Side-chain swaps in a nanobody designed against an ArnR1-like winged helix-turn-helix protein

The target, an ArnR1-like winged helix-turn-helix domain-containing protein from Eubacteriales: MSPKQEDIFLHLYAKFKPIDKFFAVKILEDLIIKGELYIEEIYLIFSNRKKAKIRKIIDELYKNHLIQETDKNNKKIYKITNSGEQLIMESYKNHPFF

The starting nanobody: QVQLVESGGGLVQAGGSLRLSCAASGLDDRSYVLGWFRQAPGKEREFVAAILDTGYATYADSVKGRFTISRDNSKNTQYLQMNSLKPEDTAVYYCAALRLGALVTGENPAYWGQGTQVTVSS

The predicted pose of the binder on its target:
Amino acid sequence: MSPKQEDIFLHLYAKFKPIDKFFAVKILEDLIIKGELYIEEIYLIFSNRKKAKIRKIIDELYKNHLIQETDKNNKKIYKITNSGEQLIMESYKNHPFF
Amino acid sequence: QVQLVESGGGLVQAGGSLRLSCAASGLDDRSYVLGWFRQAPGKEREFVAAILDTGYATYADSVKGRFTISRDNSKNTQYLQMNSLKPEDTAVYYCAALRLGALVTGENPAYWGQGTQVTVSS
Repeated sequence: MSPKQEDIFLHLYAKFKPIDKFFAVKILEDLIIKGELYIEEIYLIFSNRKKAKIRKIIDELYKNHLIQETDKNNKKIYKITNSGEQLIMESYKNHPFF
Repeated sequence: QVQLVESGGGLVQAGGSLRLSCAASGLDDRSYVLGWFRQAPGKEREFVAAILDTGYATYADSVKGRFTISRDNSKNTQYLQMNSLKPEDTAVYYCAALRLGALVTGENPAYWGQGTQVTVSS
């Protein structure tokens, strides 16, 4: 990872130790784009691959208050929180392509 | 082809207000982070404000409480309302758009307008 990419993800890196920060960012961004996603729709972001890893990432995002979970139609649905939006926006604010 | 065009700049006395507009054409139907930056003579370009399509906005500390960013979904247009202007706000103001997803790809350059001059006299 280049020094510029490390700077972009500095805030996210504090929340995630494993290589999974890119998956976490993708989930947060897709929640911004779509508004809310059911768990099966989150799995589809990654073509139903790595579900155990994606599950752990979702749990970590929830634990850190970056996403919220509710029940809708007897299924779990996820939405980004203000804290999650803030994290993403801070990353874009310092994006080297700006 | 993507084009961003700023308007609404000008000369204003300290304490006054201006409203900048940024009209976009050629953007696809994806989500964008929209924003404003400014550059004073002899200084580096600095962040002013940005807004997500959710309406979540963030601001540089130097403009919080005085500037408001907004967007009009029907016109592909973003706005920067600038109140309580100070001489230190004098700069060329640039609007920008960056496709949401750029944090993951690493290769998605921002689109920039040509800039509009804002001059705040004492």

The site comprised helical target residues around Val25 to Ile33 and Glu85 to Lys93, plus a loop carrying His95, Phe97 and Phe98. The binder's CDR2 lay against target Glu85 and Met89, its CDR3 surrounded target Tyr92, and framework aromatics met target Phe98. Numbering runs sequentially along each chain, not by an antibody scheme.

All structures and binding changes here came from a model's prediction of each variant's interface, not from measurement. Every swap was in the binder, and each variant was compared with its parent, the best design up to then.

The first variant combined p.Ile51Phe in CDR2 with p.Ala110Leu in CDR3, and predicted binding was reduced. Position 51 only grazed target Met89 with either side chain. Leu110 met target Phe97 where alanine had met Phe98, and binder Leu100 lost target Glu29. The larger residue may have fitted the aromatic loop poorly, but either swap could have been responsible.

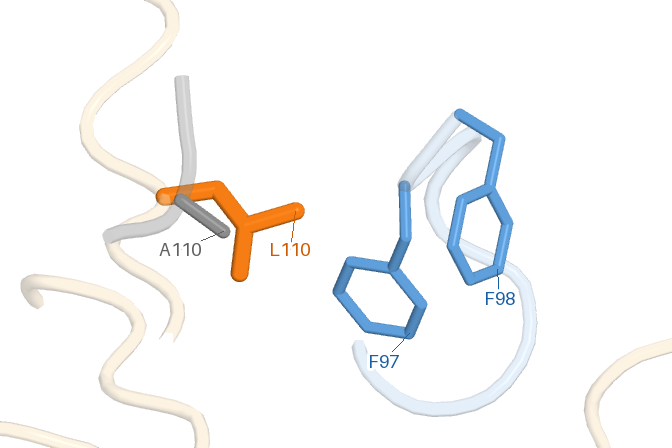
The p.Ala110Leu swap beside target Phe97 and Phe98, with the old side chain gray, the new one orange and target residues blue. Each close-up shows one of several predicted models, with close polar atoms joined by dashes; the discussion ignores those that don't recur across predictions.

With p.Gly106Ala and p.Glu107Met in CDR3, predicted binding was essentially unchanged. Both positions had been peripheral: Ala106 still brushed target Phe97, and Met107 found no lasting partner. Binder Ala102 gained contact with target Tyr92 and His95, to no evident benefit.

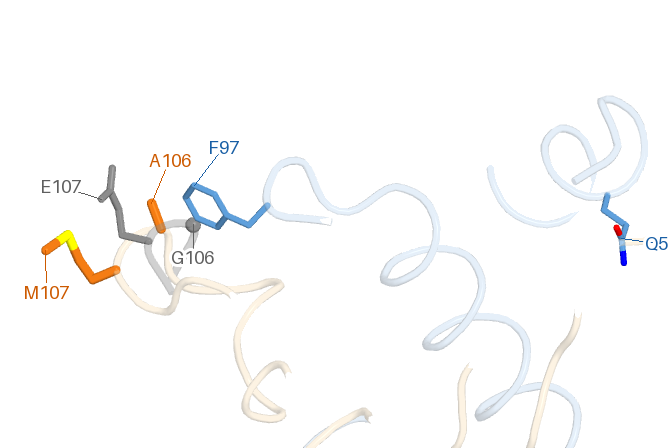
The p.Gly106Ala and p.Glu107Met swaps with target Gln5 and Phe97.

Pairing p.Tyr56Leu in CDR2 with p.Glu107Asp left the design ranked about level with the parent. Leu56 kept target Glu85 and Gln86 but gave up Met89, while Asp107 made no consistent contact. An aromatic ring at 56 therefore seemed dispensable.

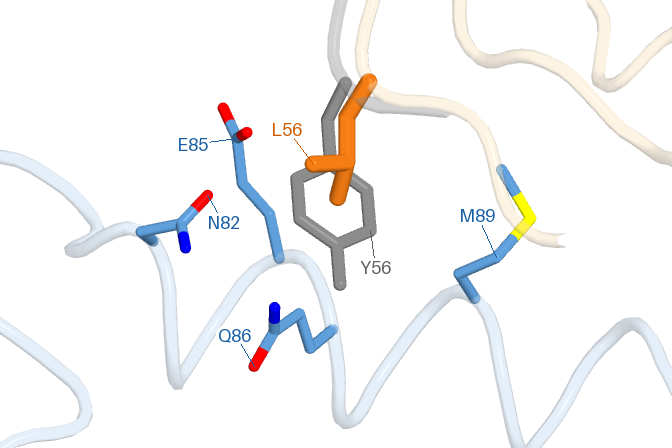
The p.Tyr56Leu swap with target Glu85, Gln86 and Met89.

The CDR3 swaps p.Leu100Trp and p.Val104Gln ranked far lower. Leu100 had nestled among target Glu29, Ile32, Ile33 and Tyr92, and Val104 had rested on target Val25 and Lys26. The model could not place the variant reliably, so its contacts were unknown. Crowding by tryptophan and the loss of a nonpolar side chain at 104 were both plausible causes.

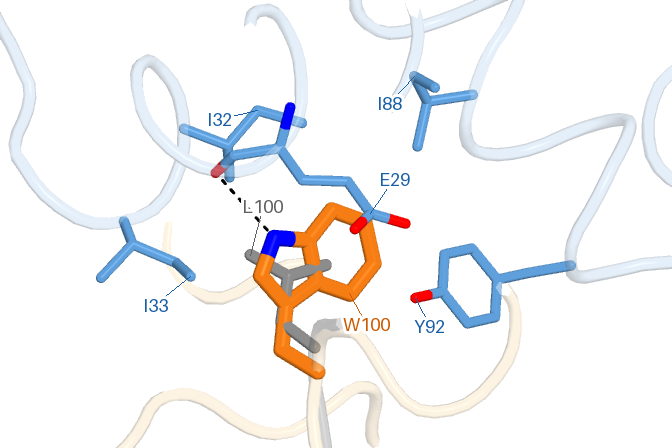
The p.Leu100Trp swap with target Glu29, Ile32, Ile33 and Tyr92.

Introducing p.Gly101Tyr and p.Ala102Tyr into CDR3 reduced predicted binding. The backbone hydrogen bonds to target Glu29 and Tyr92 survived. Tyr101 also reached target Lys26, Asp30 and Ile33, hydrogen bonding to Asp30, and Tyr102 bonded to target His95. These gains did not explain the decline; replacing a flexible glycine may have strained the loop.

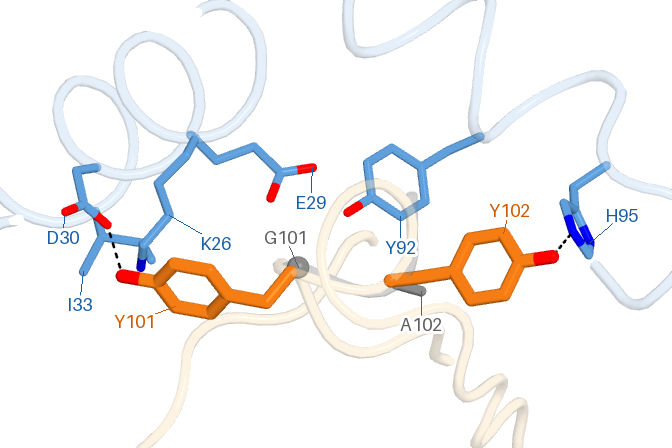
The p.Gly101Tyr and p.Ala102Tyr swaps with target Lys26, Glu29, Asp30, Ile33, Tyr92 and His95.

On its own, p.Tyr56Asp ranked lower than the parent. Aspartate stayed against target Glu85 and Met89 and hydrogen bonded to Gln86, but it brought a negative charge close to that of Glu85. Repulsion probably outweighed the new bond, and binder Val33 also lost target Met89.

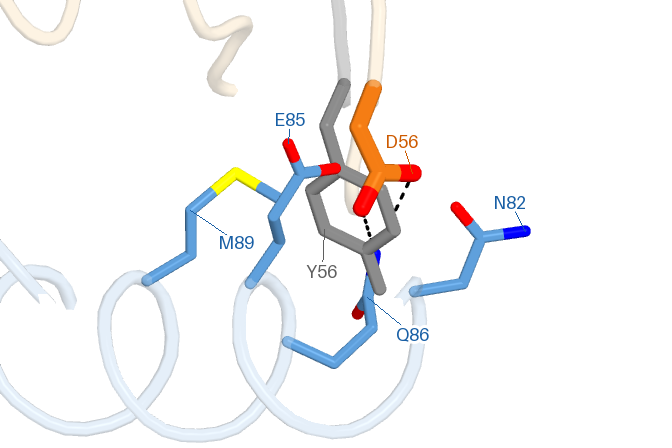
The p.Tyr56Asp swap with target Glu85, Gln86 and Met89.

The single swap p.Gly106Asn made no appreciable difference to predicted binding. Asparagine lay against target Phe97, which glycine had only skimmed, again suggesting a tolerant edge of the interface.

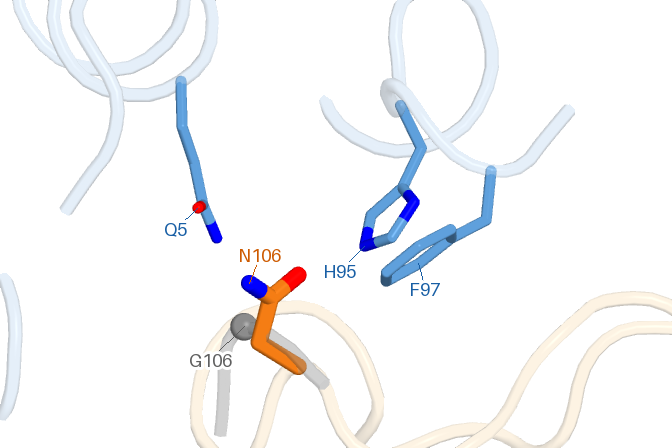
The p.Gly106Asn swap with target Gln5, His95 and Phe97.

Predicted binding fell with p.Leu100Ala alone, and the model gave no dependable placement. A methyl group presumably could not fill the space leucine had occupied between target Ile32, Ile33 and Tyr92. This result tied a loss directly to position 100.

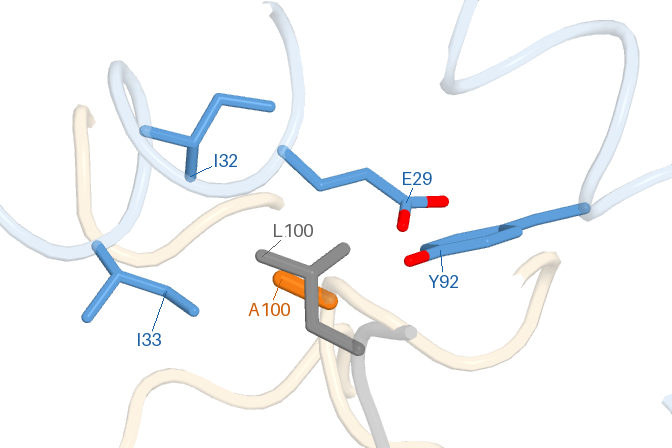
The p.Leu100Ala swap with target Glu29, Ile32, Ile33 and Tyr92.

Together, p.Val33Leu in CDR1 and p.Tyr56Ala improved predicted binding. Leu33 kept valine's partners, target Met89 and Tyr92, while Ala56 retained only target Glu85. Nearby, the binder's Ala57 backbone and Thr58 gained hydrogen bonds to target Gln86; in CDR3, Ala102 settled against target Tyr92 and Leu100 lost target Glu29. Leucine may have filled the nonpolar surface better, or alanine may have let CDR2 approach more closely. Both swaps passed into the new parent.

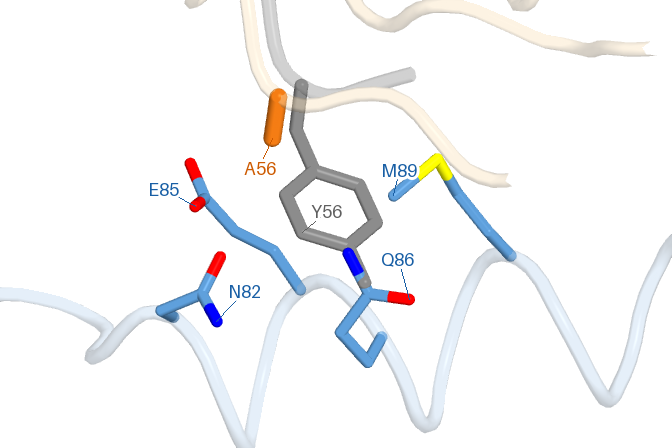
The p.Tyr56Ala swap with target Glu85, Gln86 and Met89.

A variant carrying p.Leu100Trp and p.Gly101Arg ranked far below this parent. Leucine had lain against target Ile32, Ile33 and Tyr92, and the glycine backbone had bonded to target Glu29 and Tyr92. No trustworthy arrangement emerged for their replacements. Tryptophan at 100 had now featured in two large losses, although never by itself.

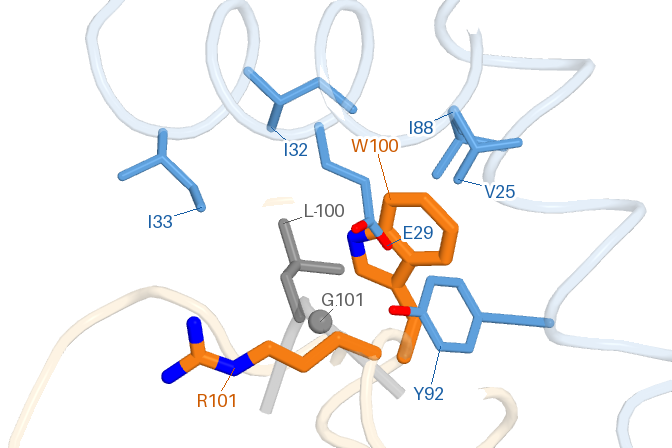
The p.Leu100Trp and p.Gly101Arg variant laid onto the earlier design's pose, with target Glu29, Ile32, Ile33 and Tyr92.

Combining p.Ala50Val in CDR2 with p.Leu100Gly sharply reduced predicted binding. Ala50 had only marginal contact with target Met89, and the variant's position on the target was uncertain. Given the alanine result at 100, removing that side chain altogether was the likelier cause, though valine could have contributed.

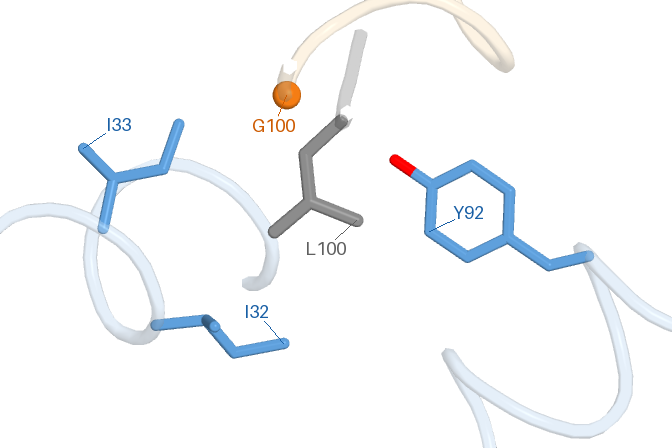
The p.Leu100Gly swap with target Ile32, Ile33 and Tyr92.

The pair p.Thr54Asn in CDR2 and p.Leu103Phe in CDR3 ranked much lower. Asn54 preserved the hydrogen bond to target Glu85. Leu103 had fitted among target Val25, Ser91, Tyr92 and His95, with a backbone bond to Tyr92, whereas phenylalanine touched only Gln5 and Tyr92. Binder residues 102, 104 and 110 also lost contacts, suggesting that the ring did not fit and displaced CDR3.

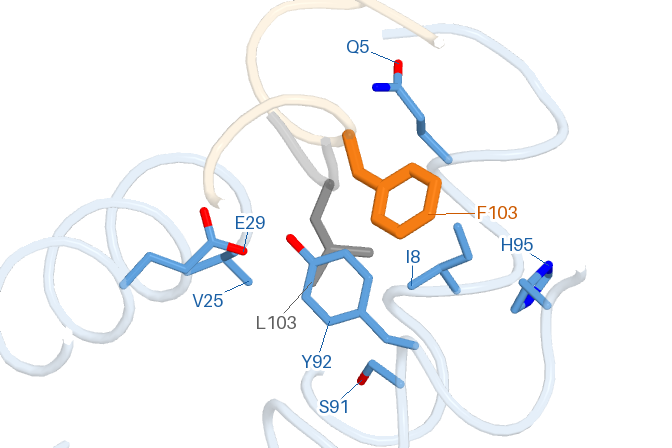
The p.Leu103Phe swap with target Gln5, Val25, Ser91, Tyr92 and His95.

Predicted binding held about steady with p.Leu100Ile and p.Ala102Phe. Isoleucine kept target Ile33 and Tyr92 and exchanged Ile32 for Glu29. Phe102 maintained the backbone bond to target Tyr92 but no longer nestled against it. An aliphatic residue of leucine's size thus appeared acceptable at 100.

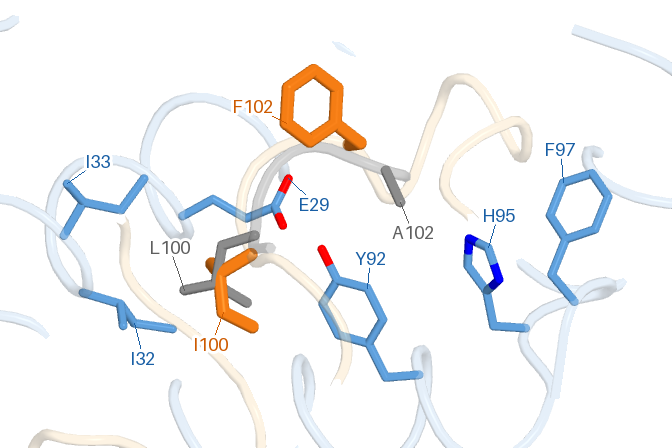
The p.Leu100Ile and p.Ala102Phe swaps with target Glu29, Ile32, Ile33, Tyr92 and His95.

With p.Leu52Ile in CDR2 and p.Leu103Val, predicted binding dropped steeply. Ile52 retained target Ile32, Glu85 and Met89, but Val103 reached only target Tyr92 and lost its backbone bond. Binder residues 102, 104 and 110 shed the same contacts as with Phe103. Neither replacement at 103 was tested alone, but the shared pattern suggested a pocket suited to leucine's length and shape.

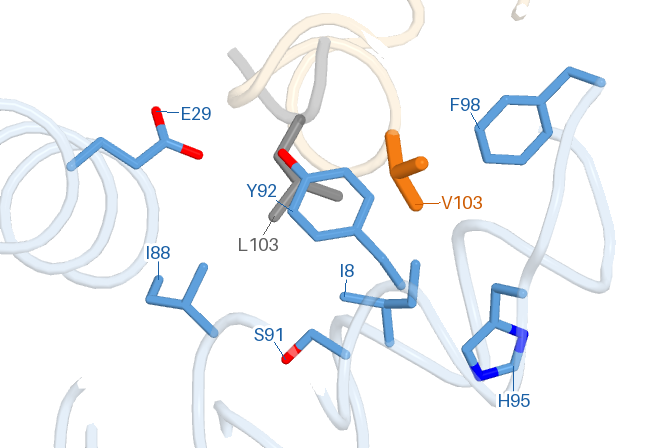
The p.Leu103Val swap with target Ser91, Tyr92 and His95.

The variant with p.Asp53Trp in CDR2 and p.Ala110Pro ranked higher. Aspartate had scarcely reached target Ile32, whereas tryptophan hydrogen bonded to its backbone. Proline kept target Phe98 and added Phe97, consistent with its ring's tendency to stack on aromatics. Binder Arg30 also engaged target Ile33, Thr58 moved its hydrogen bond from target Gln86 to Glu90, and Leu103 lost its backbone bond to target Tyr92. The gain could not be assigned to one swap, and both were carried forward.

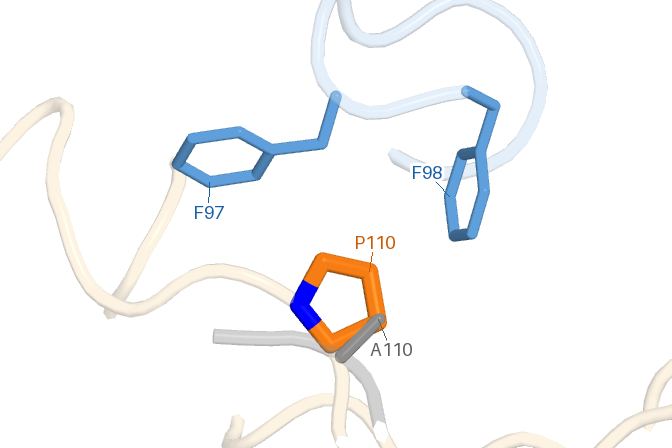
The p.Ala110Pro swap with target Phe97 and Phe98.

Adding p.Arg30Ser in CDR1 and p.Leu100Phe reduced predicted binding. Serine kept the contact and hydrogen bond with target Ile33, and phenylalanine met the same target residues as leucine: Glu29, Ile32, Ile33 and Tyr92. The contacts offered no explanation, although a poor aromatic fit at 100 would agree with the tryptophan variants.

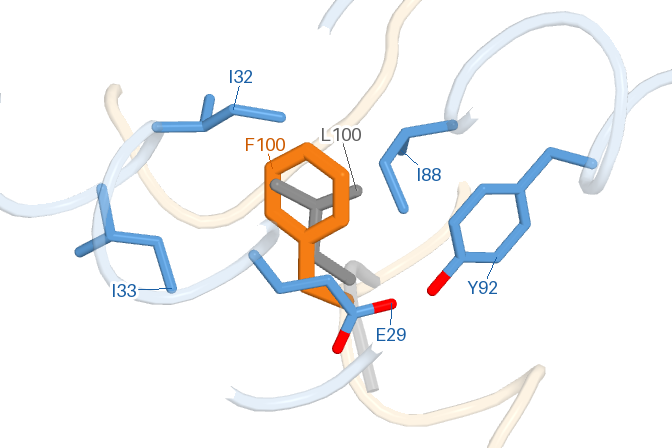
The p.Leu100Phe swap with target Glu29, Ile32, Ile33 and Tyr92.

The lone CDR3 swap p.Leu98Ile improved predicted binding. Isoleucine held on to target Tyr92 and Phe98 and also reached Phe97, although binder Ala102 lost some contact with Tyr92. Branching nearer the backbone probably suited this aromatic cluster, and the swap was kept.

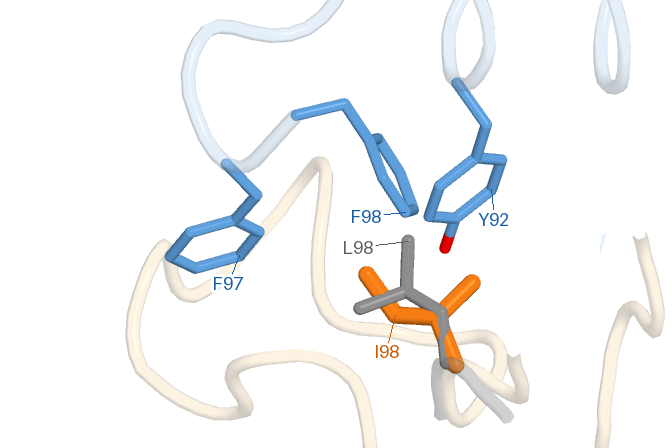
The p.Leu98Ile swap with target Tyr92, Phe97 and Phe98.

That variant was the best overall, carrying p.Val33Leu, p.Asp53Trp, p.Tyr56Ala, p.Leu98Ile and p.Ala110Pro. It ranked far above the starting nanobody, and its interface was predicted with confidence.

Its sequence: QVQLVESGGGLVQAGGSLRLSCAASGLDDRSYLLGWFRQAPGKEREFVAAILWTGAATYADSVKGRFTISRDNSKNTQYLQMNSLKPEDTAVYYCAAIRLGALVTGENPPYWGQGTQVTVSS

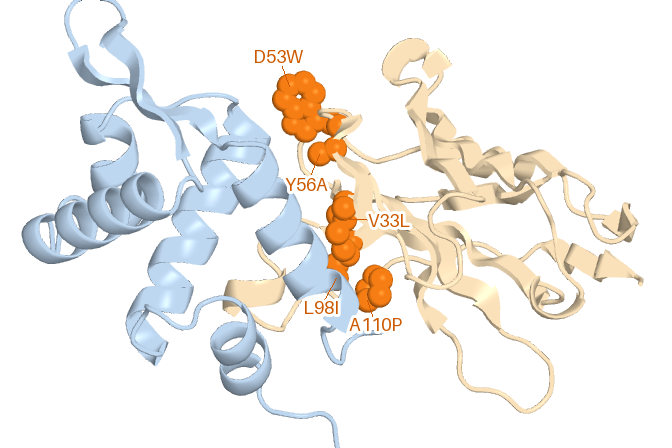
The final complex, with the target pale blue, the binder pale orange and side chains that differ from the start shown as orange spheres.

The predictions favored closely fitted aliphatic side chains around target Tyr92: leucine at binder 103, leucine or isoleucine at 100, and isoleucine at 98. Between them, the backbone of binder Gly101 and Ala102 supplied hydrogen bonds to target Glu29 and Tyr92. Target Phe97 and Phe98 were best covered with Pro110 alongside Ile98, with framework Phe37 and Trp112 against Phe98. On the other side, the preferred design set Leu33 and Leu52 against target Met89, hydrogen bond donors at 53 and 54 toward the target's Ile32 backbone and Glu85, and a small uncharged residue at 56. Leu33, Trp53, Ala56 and Pro110 were supported only as members of pairs.

The clearest things to avoid, by these predictions, were a negative charge at binder 56 and a very small side chain at 100. Paired swaps also argued against aromatics at 100, phenylalanine or valine at 103, and bulky replacements for Gly101. Positions 106 and 107 tolerated change without benefit, and extra contacts alone did not ensure better predicted binding.